Engineer: How does an antibody grip a helical surface where greasy leucines lie among charged arginine, lysine and glutamate side chains? That is the problem posed by this site on Fe2+ transport system protein A.

The target is: MDLSHVSTHQKVLIKAIHAQNVLKKRLLSLGLSVGKTVEVVETSLQKNTIKLALGFSSVALRLEEAKLIEVEALS

The starting Fv, numbered sequentially along each chain, is: VH: QVQLQQSGPRLVRPSQTLSLTCAISGDSISGALRDWSWIRQSPSRGLEWLGRTDSYFGWLNDYAVSVKSRITVNPDTSRNQFTLQLNSVTPEDTALYYCARTSQLPPPAGFDYWGQGTLVTVSS VL: QSALTQPASVSGSPGQSITISCTGTSSDIGKYDDVSWYQQHPDKAPKVLLYDVSKRPSGVSSRFSGSKSGNTASLTISGLQAEDQADYHCSSNADGYELVFGGGTKLTVL

In silico complex, binder last:
Amino acid sequence: MDLSHVSTHQKVLIKAIHAQNVLKKRLLSLGLSVGKTVEVVETSLQKNTIKLALGFSSVALRLEEAKLIEVEALS
Amino acid sequence: QVQLQQSGPRLVRPSQTLSLTCAISGDSISGALRDWSWIRQSPSRGLEWLGRTDSYFGWLNDYAVSVKSRITVNPDTSRNQFTLQLNSVTPEDTALYYCARTSQLPPPAGFDYWGQGTLVTVSS
Amino acid sequence: QSALTQPASVSGSPGQSITISCTGTSSDIGKYDDVSWYQQHPDKAPKVLLYDVSKRPSGVSSRFSGSKSGNTASLTISGLQAEDQADYHCSSNADGYELVFGGGTKLTVL
């Protein structure tokens, strides 16, 4: 499943990143890589965004970006 | 449909700043999965990518090393447009300037929409 | 600057096939699989023909095909037609968040 369908407070494992070129490089630079565990901490319907916790830091993505990240549920 | 409409002066003096505007219709500059570039074309250099701005992660910019010290690309979300500023121009900056979109919307297709082009001459 | 090398010109007759090469380095074409090809008629902006080496956008004829081997990408045009007479440009992403173009190839259909 992709990251855009993950519920708040759910932890997932990143299995693949289907973004290409510049977007892929930017996602990796933020710590979103294959094998990383992330938790969805917040969603905003008004901004169409999803906020992730990555251990020490957090990242906000547009839902369209999150659709390009394949994940596997951990719990 | 998506259209990119360019405007700006066609003659710029050496040492001054070249400024061009690319207005977007049929799409939003802040739409996800897009980025917005300036590209120029000259007989001696062919097509040359200059830089981009994108809506990912708070409007990040990338610039070609050859112009990095002189270039700024700015989004203007309120007018749905983006601009090129190239400082300290010389006659070597004379070229046909294009704005263009890259999209990762399925199916992704490189630079899928281009402006009409603006021929800028840099001379005294 | 032309970071990618293309032949300056190529010619062919209607109905023939031709191939245009685009040679880069291990820091661009040799590393990334995102070569694009653009067709440019006189006084017009480029239009994308191929992306990701070999994929065609909707509305692009199957007469246009692409491939890559090592540091060299190729555009093949089969069944040449008069309207194929144009300039052709290749591009690739490169290290350092840069994008690079070839110098362009003028195709003449005789």

Analyst: The structures and binding outcomes here are all computed predictions, not measurements. I call antibody residues heavy or light, and the rest are the target's. Each variant is built on the best design so far, the reference, and compared with it.

Engineer: What does heavy Y56F do in CDR-H2?

Analyst: It is predicted to bind better and becomes the reference. The tyrosine rests against L23 and R26. Phenylalanine keeps those and also reaches L27, L30 and E65, while heavy F57 gives up L23, R26 and L27. Without its hydroxyl, the ring probably settles more easily among the leucines.

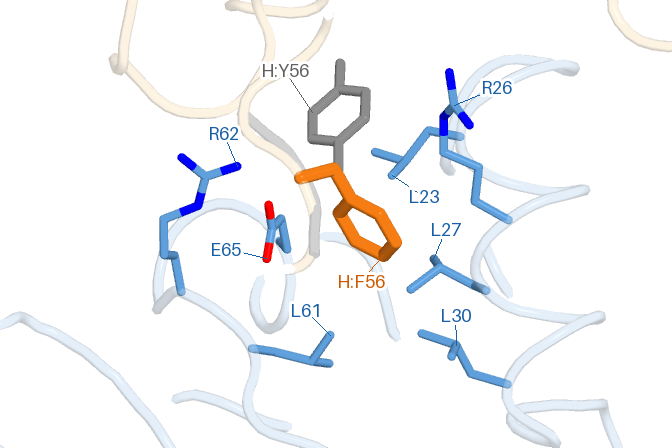
Heavy Y56F, with the old side chain gray, the new one orange, and target residues including L23, R26, L27 and L30 blue. Only one of the repeated predictions is pictured each time, with dashes for its possible hydrogen bonds; a bond that most other predictions lack is treated as absent in the text.

Engineer: And heavy S30Q/A32E, in CDR-H1?

Analyst: Predicted binding is far worse. In the reference, the heavy S30 backbone hydrogen-bonds to R62, and heavy A32 lies against R62 and E64. The variant has no reliable placement. A glutamate beside E64 may be repelled, but neither substitution is tested alone.

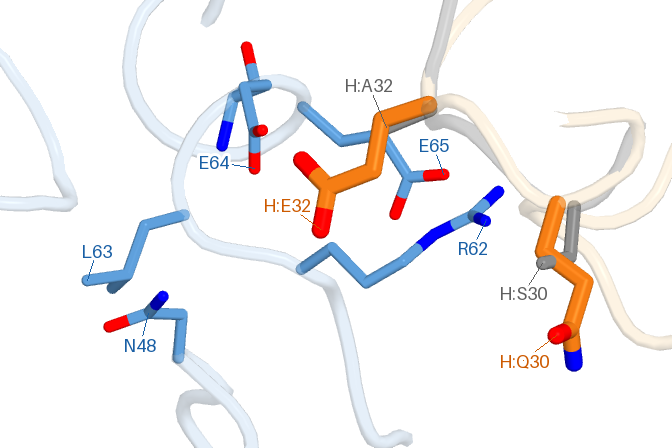
Heavy S30Q/A32E laid onto the earlier design's pose, near R62, E64 and E65.

Engineer: What about heavy A32L with light P57L?

Analyst: This pair is also expected to bind far worse, and its position on the target is uncertain. Leucine may crowd R62 and E64 where alanine fits. Light P57, in CDR-L2, has no consistent target contact, but replacing a proline could alter that loop, so the cause stays open.

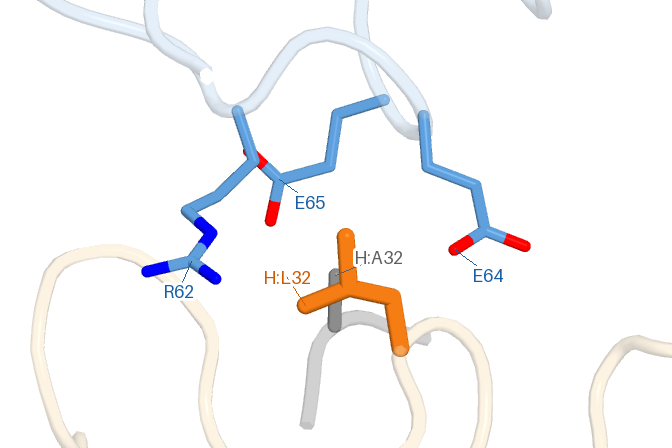
Heavy A32L beside R62, E64 and E65.

Engineer: How does heavy L60T fare in CDR-H2?

Analyst: It is predicted to bind about the same, so the reference stays. Leucine and threonine both lean on R26, suggesting that this contact does not need a large hydrophobic group.

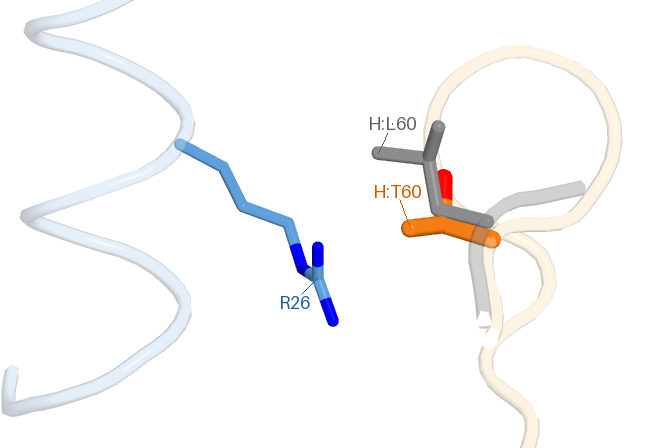
Heavy L60T beside R26.

Engineer: And heavy R52F, in the same loop?

Analyst: The prediction is far worse binding. Heavy R52 lies against V22 and close to R26, so removing its charge might seem helpful, yet phenylalanine yields no convincing complex. The contacts do not explain this. Perhaps the arginine helps organize the nearby acidic residues, heavy D54 and D62.

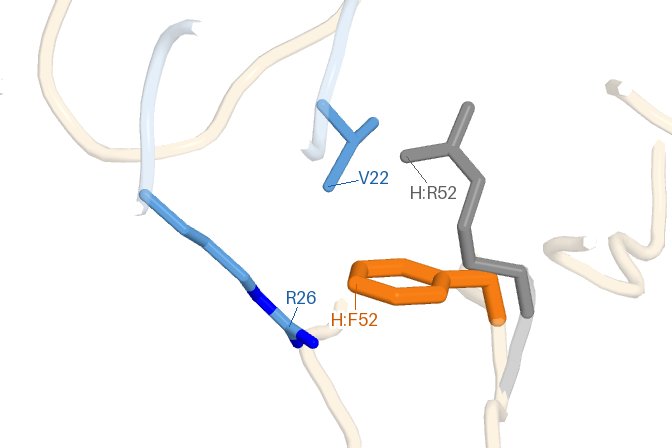
Heavy R52F with V22 and R26.

Engineer: What comes of heavy F56R with light D52S?

Analyst: That variant is predicted to bind far worse, with no dependable geometry. Arginine would bring positive charge to the ring's place among L23, L27 and L30, right beside R26. Light D52, in CDR-L2, only grazes Q20, making the heavy substitution the likelier cause, though unproven.

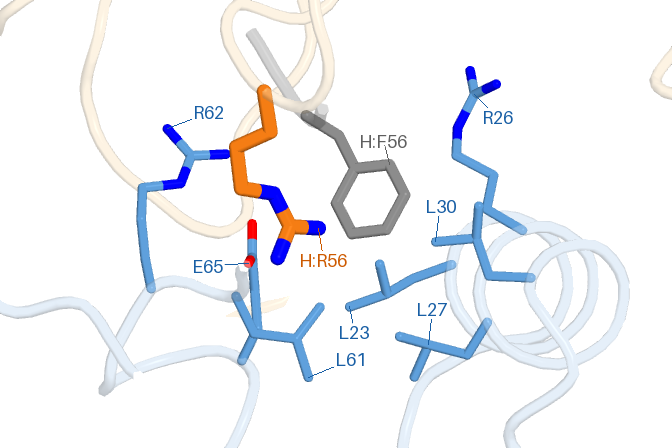
Heavy F56R laid onto the earlier design's pose, among L23, R26, L27 and L30.

Engineer: What about light Y97D, in CDR-L3?

Analyst: Modelled binding is far worse. The tyrosine covers V22 and K25, whereas the aspartate variant cannot be placed with confidence. An acid could in principle pair with lysine, but a broad ring against valine and the lysine's hydrocarbon stem seems to matter more.

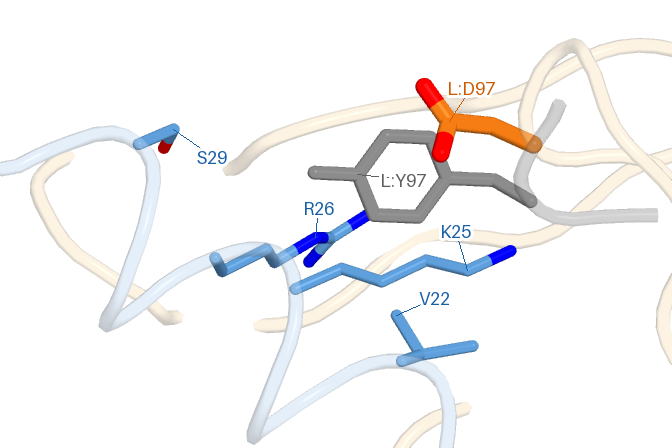
Light Y97D near V22, K25, R26 and S29.

Engineer: And heavy F56W?

Analyst: It is predicted to bind far worse. Phenylalanine fits against L23, R26, L27, L30 and E65, while tryptophan leaves the docking unresolved. Taken with tyrosine and arginine, this suggests a space suited to a compact ring with no polar group.

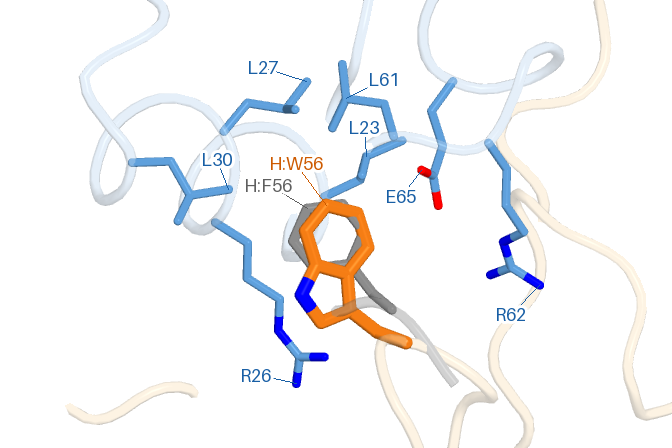
Heavy F56W among L23, R26, L27, L30 and E65.

Engineer: How about heavy F57V with light D34N?

Analyst: Far worse binding is predicted, and no clear arrangement emerges. Heavy F57 contacts L30, which a short valine may fail to reach. Light D34, in CDR-L1, only brushes N21 in the reference, but the loss of its charge could also contribute.

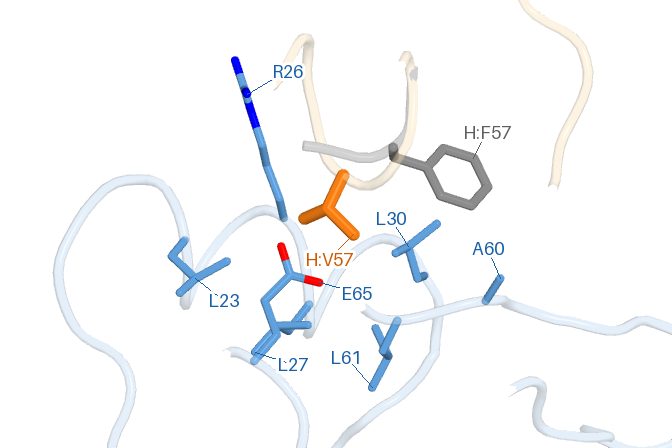
Heavy F57V with target residues including L27, L30 and L61.

Engineer: What does heavy L33Q do in CDR-H1?

Analyst: It is expected to bind far worse. Leucine nestles against E64, E65 and L68, and the glutamine variant has no trustworthy fit. Despite the charges, L68 and the glutamate stems probably offer a nonpolar surface that suits an amide poorly.

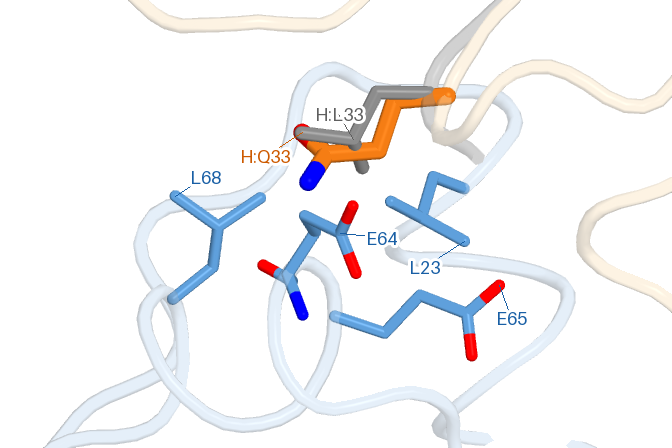
Heavy L33Q laid onto the earlier design's pose, near E64, E65 and L68.

Engineer: And heavy D54E with light Y97E?

Analyst: Together they are predicted to bind far worse, leaving the new contacts unknown. Heavy D54, in CDR-H2, forms a salt bridge with R26 that a longer acid might misalign. Light Y97 meanwhile loses the ring that covers V22 and K25. Either change could be responsible.

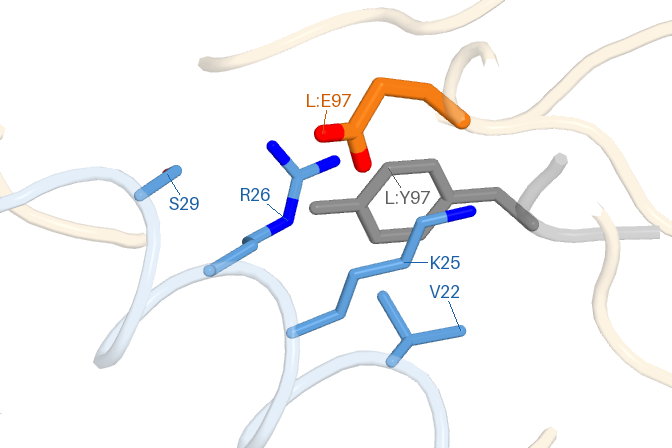
Light Y97E near V22, K25, R26 and S29.

Engineer: What about light L99W, in CDR-L3?

Analyst: This one is predicted to bind better, and it joins heavy Y56F in the reference. Leucine makes no lasting target contact, but tryptophan reaches N21. Hydrogen bonds also appear from heavy Q104 to N21 and from light N93 to K25. The larger ring plausibly fills a gap and steadies its polar neighbours.

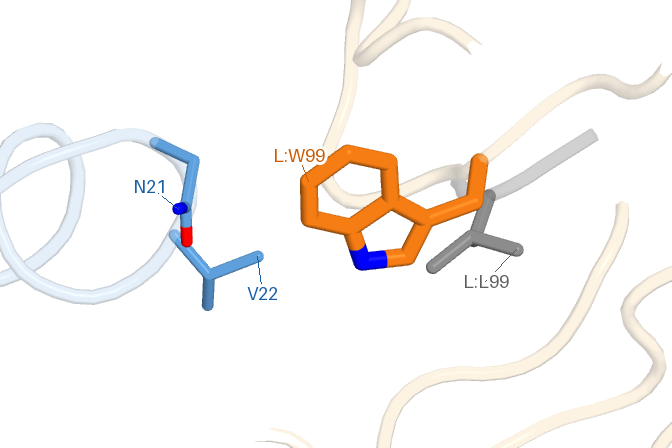
Light L99W beside N21 and V22.

Engineer: How does heavy L33D fare?

Analyst: Computed binding is far worse, without a settled orientation. Aspartate would withdraw leucine's nonpolar contact with L68 and put negative charge near E64 and E65. Since neutral glutamine also fares badly, repulsion is probably only part of the reason.

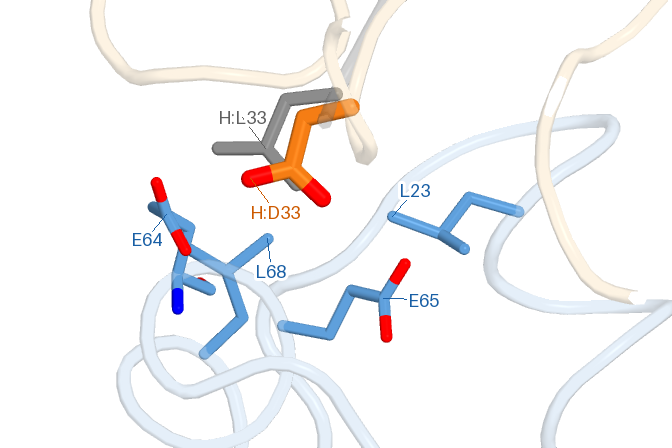
Heavy L33D laid onto the earlier design's pose, near E64, E65 and L68.

Engineer: And heavy L60E?

Analyst: Predicted binding is essentially unchanged, and the reference stands. Glutamate rests on R26 as leucine does, with no salt bridge appearing. Heavy D54 and D62 already pair with that arginine, so another acid may have little to add.

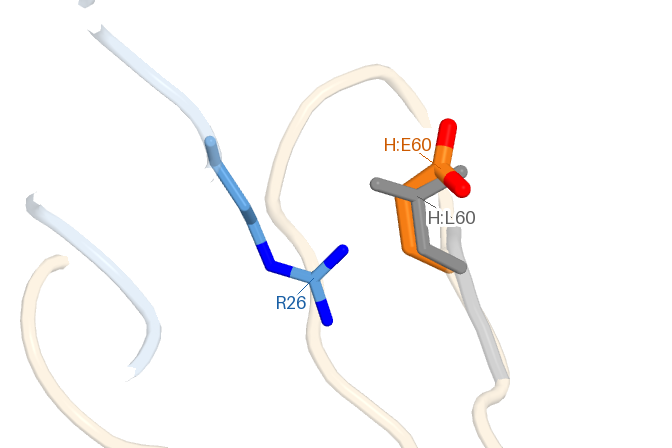
Heavy L60E beside R26.

Engineer: What does light Y97D do now that light W99 is present?

Analyst: Again it is predicted to bind far worse, with no credible docking. The nearby tryptophan apparently cannot make up for losing the tyrosine against V22 and K25.

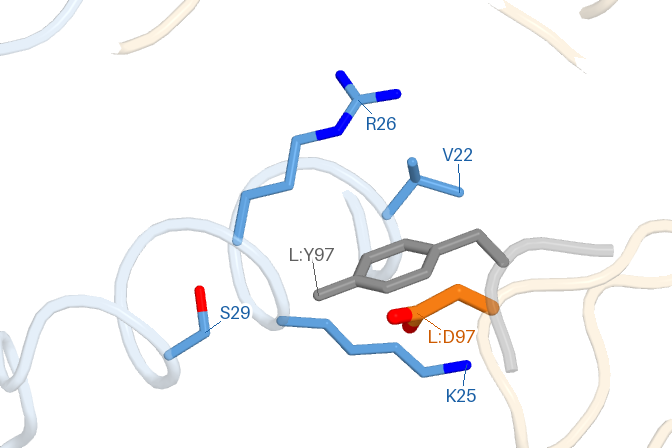
Light Y97D with V22, K25, R26 and S29.

Engineer: What about heavy Q104Y, in CDR-H3?

Analyst: It is modelled as binding far worse. Glutamine hydrogen-bonds to N21 and the Q20 backbone, and lies against Q20 and L23. Tyrosine touches Q20 and V22 but makes neither bond, and light N93 and W99 lose their packing against N21. Other contacts form, heavy D54 with R26, light Y32 with N21 and light D34 with Q20, but do not compensate. The bulky ring likely disrupts a close polar fit.

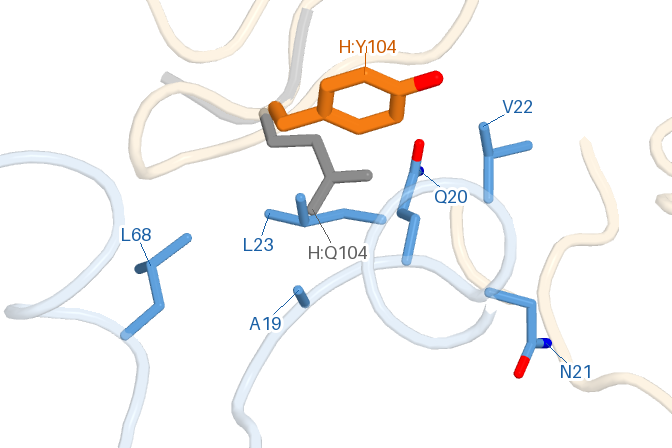
Heavy Q104Y near Q20, N21, V22 and L23.

Engineer: And heavy G31K/L60T?

Analyst: The pair is predicted to bind better and is carried forward. Heavy position 31, in CDR-H1, only skims R62 as either glycine or lysine, and heavy T60 keeps the contact with R26. Heavy F56 loses a contact with L61, and heavy Q104 its hydrogen bond to N21, so the contacts do not explain the gain. Heavy L60T alone is neutral on an earlier reference, which hints at the lysine without isolating it.

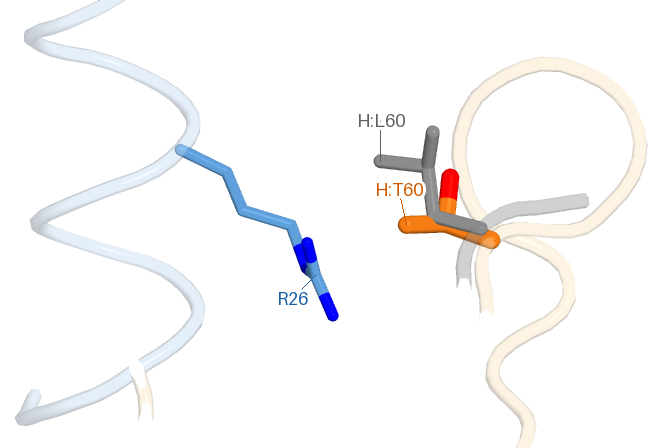
Heavy L60T next to R26.

Engineer: Which design is best overall?

Analyst: The one combining heavy G31K/Y56F/L60T with light L99W. It is predicted to bind far better than the start, with moderate confidence in the modelled interface.

Its sequence is: VH: QVQLQQSGPRLVRPSQTLSLTCAISGDSISKALRDWSWIRQSPSRGLEWLGRTDSFFGWTNDYAVSVKSRITVNPDTSRNQFTLQLNSVTPEDTALYYCARTSQLPPPAGFDYWGQGTLVTVSS VL: QSALTQPASVSGSPGQSITISCTGTSSDIGKYDDVSWYQQHPDKAPKVLLYDVSKRPSGVSSRFSGSKSGNTASLTISGLQAEDQADYHCSSNADGYEWVFGGGTKLTVL

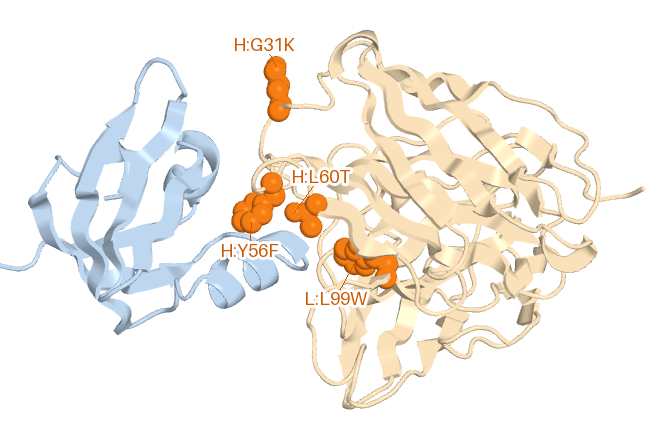
The whole final complex, with the target pale blue, the binder pale orange, and side chains that differ from the start as orange spheres.

Engineer: So what does this target want from a binder?

Analyst: The predictions favor nonpolar side chains sized to fit its helices: phenylalanine at heavy 56 against L23, L27 and L30, leucine at heavy 33 against L68, and tyrosine at light 97 across V22 and K25. At the loop carrying Q20 and N21, they favor tryptophan at light 99 and a glutamine at heavy 104 that bonds to the target backbone. Heavy R52 is worth keeping despite its proximity to R26.

The best design also retains the salt bridges from heavy D54 and D62 to R26, a small heavy A32 and an aromatic heavy F57, though none is tested alone. Heavy 60 is tolerant, accepting leucine, threonine or glutamate.

The predictions argue against polar replacements at heavy 33, acids at light 97, a larger or more polar side chain at heavy 56, and tyrosine at heavy 104. Around this site's charged residues, a close fit appears to count for more than simply adding an opposite charge.